Substitutions in a nanobody against a DUF1801 domain-containing protein

Target: MPDRYRAVGERLHEIIKASSLALTPKVWYGMPGYAKDGKVVVFFRGAADERYMTLGFNETAHLDEGGLWPTAYALKELTAVEEAKIIEIVKRAVG

Starting nanobody: QVQLQESGGGLVQAGGSLRLSCTASGRTSSIIEYGWFRQAPGKEREFVATVLWLFDITDYADSVKGRFTISRDNAKNTVYLQMNSLKPEDTAVYYCAARLTTDGMDPYYYDYWGQGTQVTVSS

The site spans the target's N-terminal Met1, a helical face from Arg6 to His13, a strand-and-loop stretch from Pro25 to Pro32, and the region around Phe44 and Arg45. The binder's CDR2 lies against the helix and nearby strands, while CDR1 and CDR3 approach the loop bearing the target's Tyr29 and Gly30. Numbering is sequential along each chain, with no antibody scheme applied. No experiment underlies this account, since structures and binding outcomes alike are predictions.

The first trial gives the binder leucine in place of Phe55 in CDR2 and tyrosine in place of Asp103 in CDR3. Predicted binding is about the same, and the starting design stays. Leucine keeps contact with the target's Glu10, His13, Pro32 and Phe44 but misses Met1 and Gly9. The tyrosine hydrogen bonds to target Arg45 as binder Thr102 stops doing so, suggesting an exchange with little net gain.

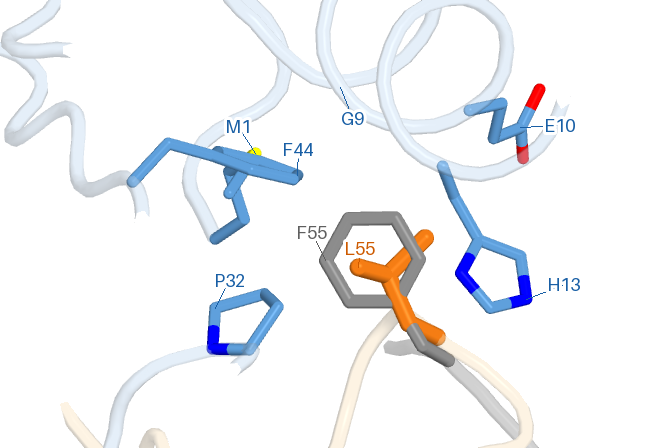
Leucine in place of Phe55 near target Glu10, His13, Pro32 and Phe44, with the old side chain gray, the new one orange and target residues blue. Each close-up shows one of several predicted models, with close polar atoms joined by dashes; a bond that most other predictions lack is treated as absent in the text.

Trial 2 uses arginine in place of Ile57 in CDR2 and glutamate in place of Asp106 in CDR3. Predicted binding is far weaker, with no reliable pose. Asp106 only grazes the target, whereas Ile57 nestles among the target's His13, Pro25, Lys26, Val27 and Pro32. A long cation probably suits that largely nonpolar, lysine-flanked patch poorly.

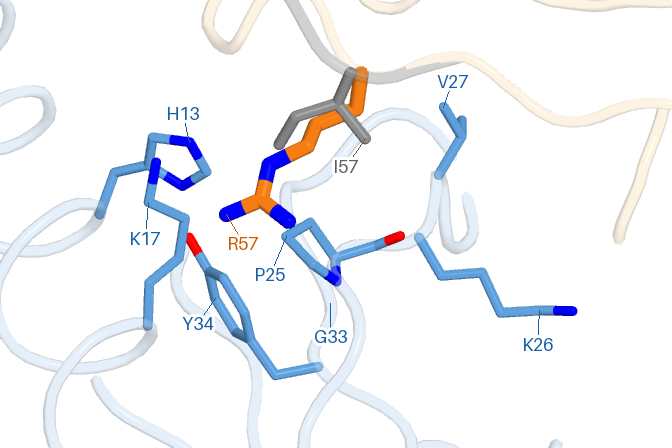
Arginine in place of Ile57, laid onto the earlier pose near target His13, Pro25, Lys26 and Val27.

Leucine in place of Thr50 in CDR2 and glycine in place of Pro107 in CDR3 make up trial 3. The pair is predicted to destabilize the complex greatly, and no dependable pose emerges. Thr50 ordinarily rests on target Val27, and Pro107 on target Tyr29. Glycine removes the proline ring and may loosen the loop, though leucine could share the blame.

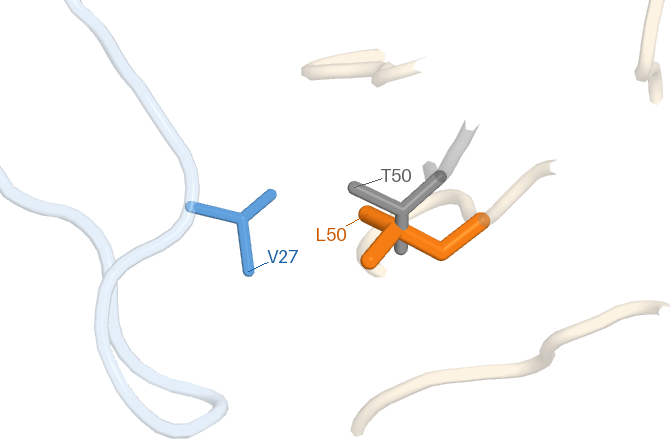
Leucine in place of Thr50 beside target Val27.

Trial 4 changes CDR3, with tyrosine in place of Thr102 and methionine in place of Gly104. Predicted binding is stronger, making this the best design so far. Threonine meets the target's Met31 and hydrogen bonds to Arg45. The broader tyrosine covers both, extends to Gly30, Gly46 and Ala47, and hydrogen bonds to the Gly46 backbone. Methionine only brushes target Tyr29 here, so tyrosine seems the likelier contributor. However, the pose also shifts, moving binder Leu54 from the target's Met1 and Arg6 toward Glu10.

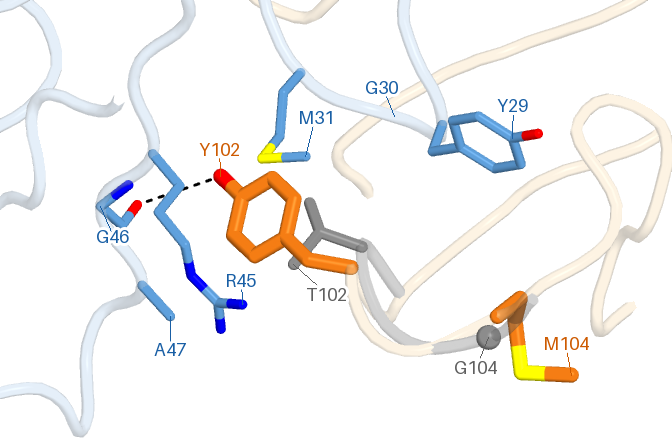
Tyrosine in place of Thr102 and methionine in place of Gly104, with target Tyr29, Met31, Arg45 and Gly46.

In trial 5, leucine in place of Thr50 accompanies glutamate in place of Tyr102. These substitutions are expected to reduce affinity and are dropped. Leucine keeps the contact with target Val27. Glutamate forms a salt bridge with target Arg45 but gives up Gly30, Gly46 and Ala47, so a charge pair may be poor compensation for the ring's coverage.

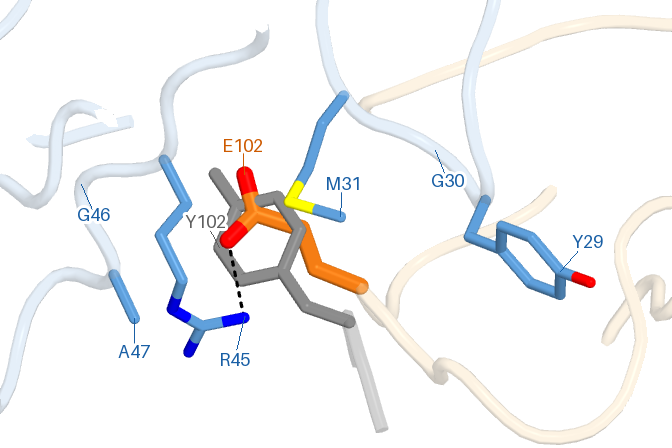
Glutamate in place of Tyr102 near target Met31, Arg45 and Gly46.

Trial 6 tests serine in place of Leu54 in CDR2 and threonine in place of Tyr102. Predicted binding is weaker. Serine hydrogen bonds to the backbone of target Met1 but leaves Glu10, His13 and Pro32, while threonine returns to just Met31 and Arg45. The pose shifts, and both smaller side chains probably bury less surface.

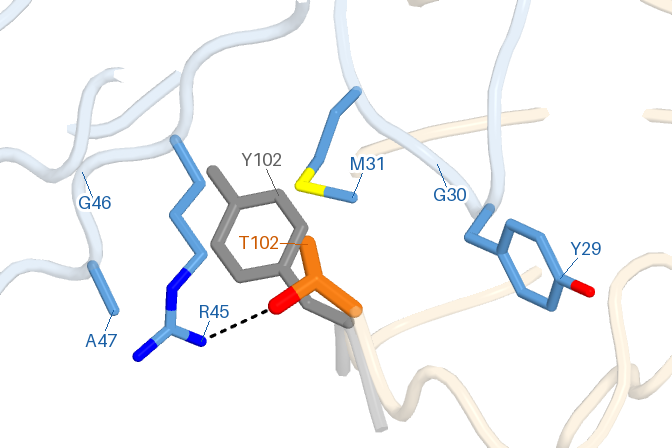
Threonine in place of Tyr102 near target Met31, Arg45 and Gly46.

With histidine in place of Arg99 and tyrosine in place of Asp103, both in CDR3, trial 7 is predicted to destabilize the complex. Arginine lies along the target's Tyr29 and Gly30, whereas the shorter histidine hardly reaches Gly30. The new tyrosine only skims target Tyr29, apparently too little to make up the loss.

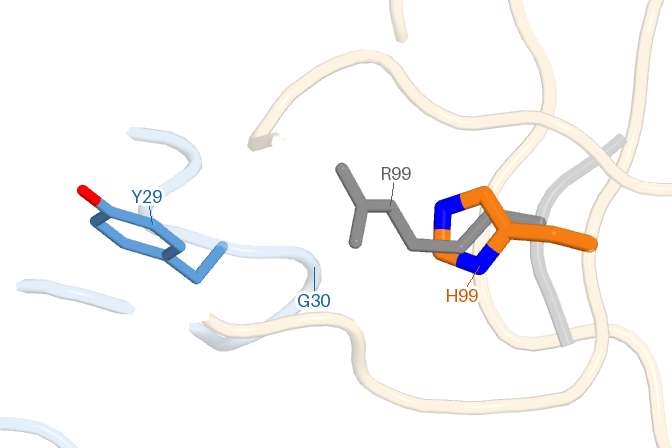
Histidine in place of Arg99 beside target Tyr29 and Gly30.

Trial 8 pairs threonine in place of Ile57 with tryptophan in place of Tyr102. Predicted binding is much weaker, and the binder cannot be placed reliably. Threonine offers less nonpolar surface to the patch around target Val27, and tryptophan may be too bulky between the target's Met31 and Gly46. Either could be responsible.

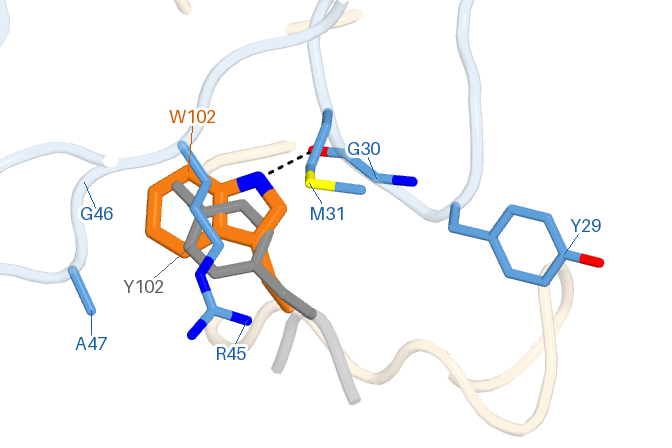
Tryptophan in place of Tyr102 near target Met31, Arg45 and Gly46.

For trial 9, the binder takes methionine in place of Glu33 in CDR1 and glutamine in place of Leu54. The expected effect is reduced affinity. Methionine sits more closely on the target's Val27 and Gly30, and glutamine hydrogen bonds to the backbone of Met1 and Arg6. Glutamine also leaves target His13 and Pro32, and binder Asp56 loses its hydrogen bond to His13. This mixed exchange does not clearly explain the outcome.

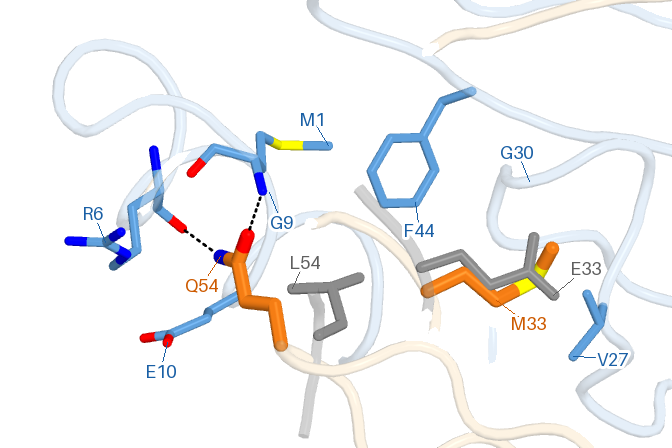
Glutamine in place of Leu54 and methionine in place of Glu33, with target Met1, Arg6, Val27 and Gly30.

Trial 10 introduces asparagine in place of Thr50 and phenylalanine in place of Leu54. The pair is predicted to stabilize the complex and is carried forward. Asparagine stays on target Val27, while phenylalanine trades leucine's contacts for the target's Met1 and Arg6, whose long side chains can lie against a ring. Binder Glu33 settles onto Val27 and regains a hydrogen bond to the Gly30 backbone that it has in the starting design. The Asp56 bond to target His13 disappears here too, so it seems dispensable.

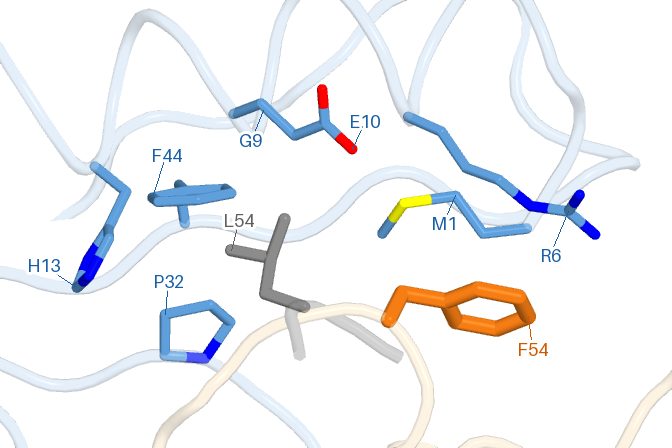
Phenylalanine in place of Leu54 near target Met1, Arg6, Glu10 and His13.

Arginine in place of Phe54 and phenylalanine in place of Met104 come together in trial 11. Predicted binding is weaker. By this point Met104 lies against the target's Trp28, Tyr29 and Met31, and phenylalanine touches the same residues. Arginine forms a salt bridge with target Asp3 but abandons Met1 and Arg6, perhaps repelled by the latter's positive charge.

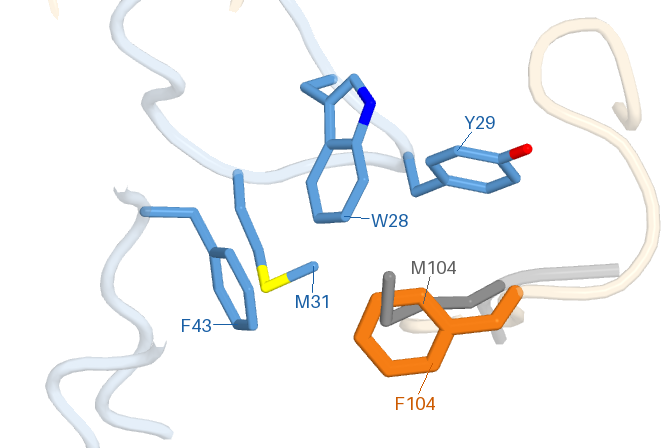
Phenylalanine in place of Met104 beside target Trp28, Tyr29, Met31 and Phe43.

Trial 12 alters CDR2 with phenylalanine in place of Leu52 and serine in place of Phe55. Affinity is expected to fall sharply, and no trustworthy pose is found. Leu52 normally fits against the target's Val27, Gly30, Met31 and Pro32, and Phe55 spans from Met1 and the helix to Pro32 and Phe44. Crowding one position while emptying the other plausibly disrupts this hydrophobic core.

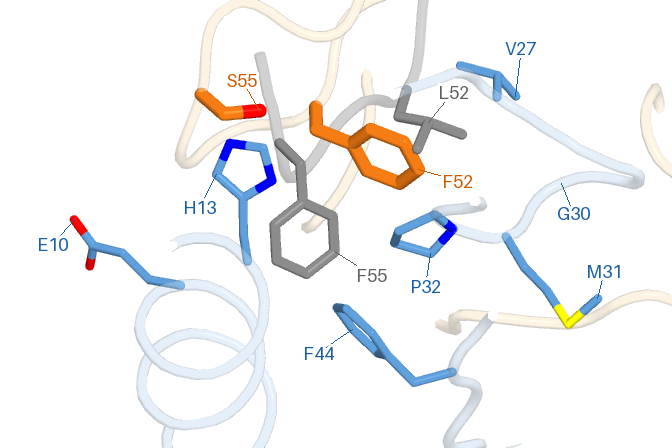
Phenylalanine in place of Leu52 and serine in place of Phe55, with target Val27, Met31, Pro32 and Phe44.

Trial 13 has valine in place of Ile32 in CDR1 and serine in place of Met105 in CDR3. The substitutions are expected to enhance affinity, and the variant becomes the best design so far. Valine touches target Gly30 as isoleucine does, and serine, like methionine, scarcely meets target Tyr29. These contacts do not account for the gain.

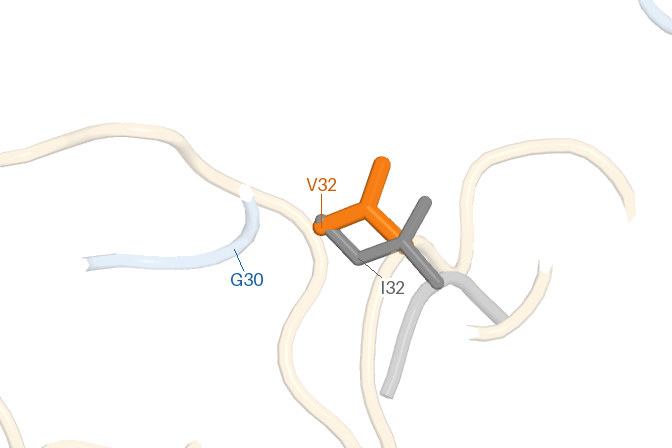
Valine in place of Ile32 beside target Gly30.

In trial 14, histidine in place of Glu33 joins tyrosine in place of Asn50. They are predicted to destabilize the complex severely, leaving the pose unresolved. Both original side chains touch target Val27, and Glu33 also hydrogen bonds to the target's Gly30 backbone. Two rings may crowd this spot and break that bond.

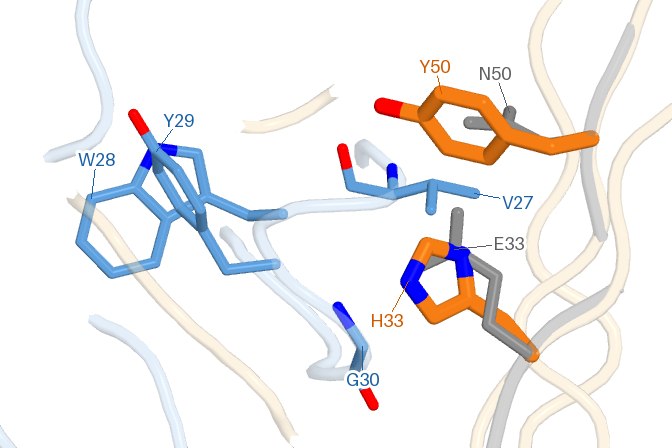
Histidine in place of Glu33 and tyrosine in place of Asn50, laid onto the earlier pose near target Val27 and Gly30.

Trial 15 uses isoleucine in place of Phe54 and valine in place of Ile57. Predicted binding is weaker. Phe54 in the best design so far rests on the target's Pro2, Tyr5 and Arg6, whereas isoleucine meets Met1 and Arg6. Valine holds the target's Pro25, Lys26 and Val27 but falls short of His13 and Pro32, suggesting that isoleucine's extra carbon helps fill the patch.

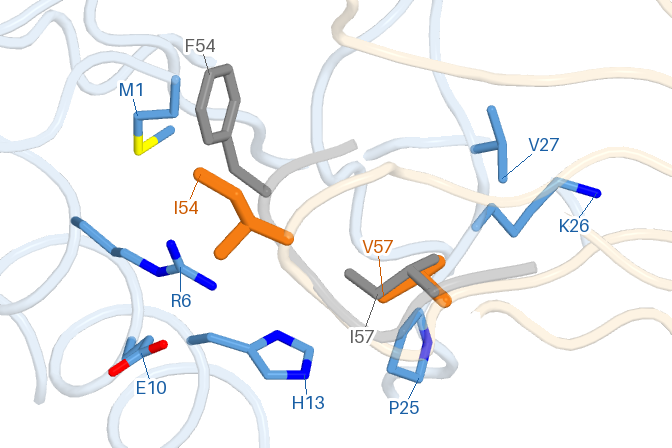
Valine in place of Ile57 and isoleucine in place of Phe54, with target Arg6, His13, Pro25 and Val27.

Arginine in place of Tyr102 and asparagine in place of Asp103, in trial 16, are expected to reduce affinity. Position 103 remains at the fringe of the interface. Arginine loses tyrosine's hold on the target's Gly30 and Gly46 and brings a positive charge close to target Arg45, which probably adds repulsion to the lost packing.

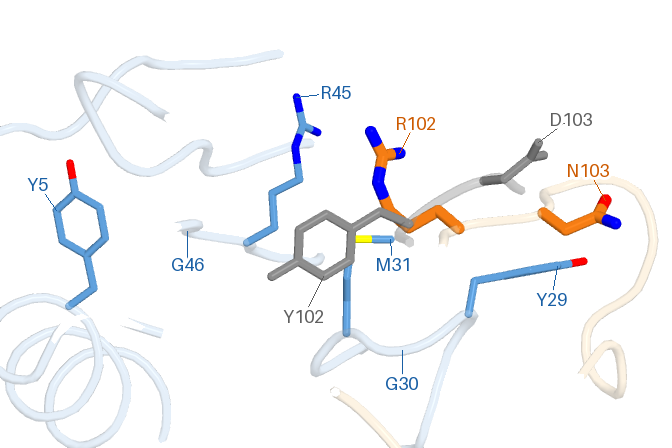
Arginine in place of Tyr102 and asparagine in place of Asp103, with target Tyr29, Met31, Arg45 and Gly46.

Trial 17 combines phenylalanine in place of Leu52 with glutamine in place of Asp106. Predicted binding is far weaker. Phenylalanine retains the target's Gly30, Met31 and Pro32 but loses Val27, and binder Glu33 no longer rests on Gly30. Position 106 only grazes target Tyr29 either way, so a poorly fitting ring is the likelier cause, consistent with trial 12.

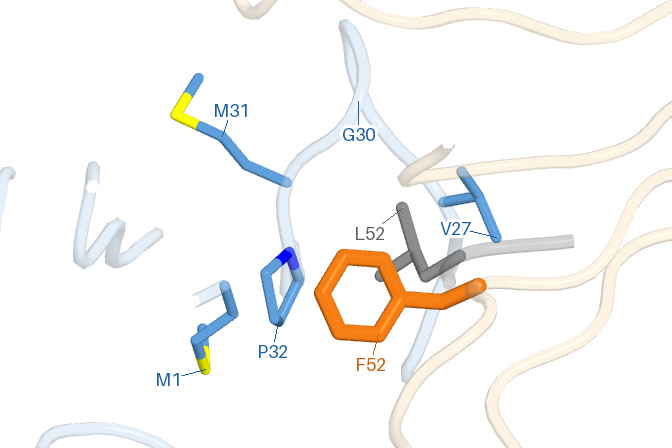
Phenylalanine in place of Leu52 near target Val27, Gly30, Met31 and Pro32.

Trial 18 gives CDR2 arginine in place of Trp53 and glutamate in place of Phe54. The pair is predicted to stabilize the complex and is kept. Tryptophan only brushes target Arg6, and arginine makes no lasting contact. Glutamate leaves the target's Pro2 and Tyr5 to lie against Met1 and form a salt bridge with Arg6, while binder Asp59 gains a salt bridge with target Lys26. Complementary charges plausibly outweigh the lost ring packing and the lost hydrogen bond from binder Tyr102 to target Gly46.

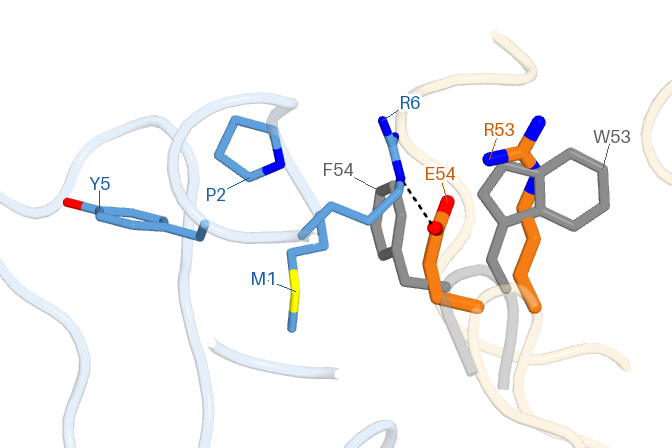
Glutamate in place of Phe54 and arginine in place of Trp53, with target Met1, Pro2, Tyr5 and Arg6.

That variant is the best design overall, with a confidently modelled interface and predicted binding far stronger than at the start. It carries Val32, Asn50, Arg53, Glu54, Tyr102, Met104 and Ser105.

Final nanobody: QVQLQESGGGLVQAGGSLRLSCTASGRTSSIVEYGWFRQAPGKEREFVANVLREFDITDYADSVKGRFTISRDNAKNTVYLQMNSLKPEDTAVYYCAARLTYDMSDPYYYDYWGQGTQVTVSS

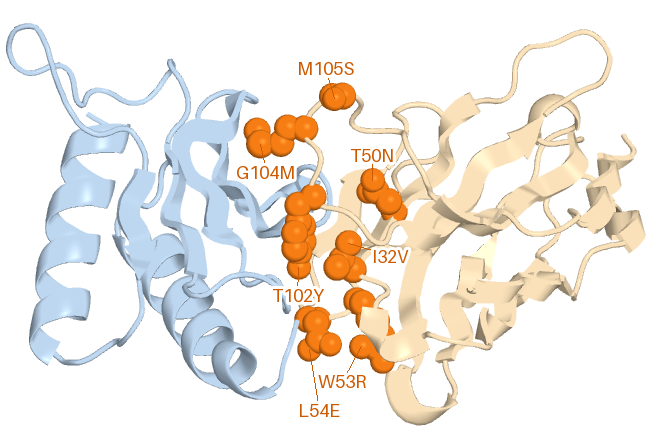
The whole final complex, with the target pale blue, the binder pale orange and side chains that differ from the start as orange spheres.

Because the substitutions come in pairs, preferences at single positions are inferences. The predictions favor a closely fitted hydrophobic CDR2 around the target's Val27, Pro32 and Phe44, with leucine at binder position 52, isoleucine at 57 and a large nonpolar side chain at 55, either phenylalanine or perhaps leucine. In CDR3 they favor tyrosine at 102, spread over the target's Met31 and Arg45, methionine at 104 against Trp28, Tyr29, Met31 and Phe43, and retention of Arg99 and Pro107 on Tyr29. Binder Glu33 suits the target's Gly30 backbone, with compact Val32 and Asn50 nearby. At the rim, acidic side chains at binder positions 54 and 59 complement the target's Arg6 and Lys26.

The predictions argue against arginine at binder positions 54, 57 or 102, each near a basic target residue, and against added rings at 33, 50 or 52, shorter side chains at 57 or 99, and serine at 55. They also caution against trading close packing for a salt bridge indiscriminately: glutamate accompanies stronger predicted binding at position 54, but at 102 the target appears to prefer tyrosine.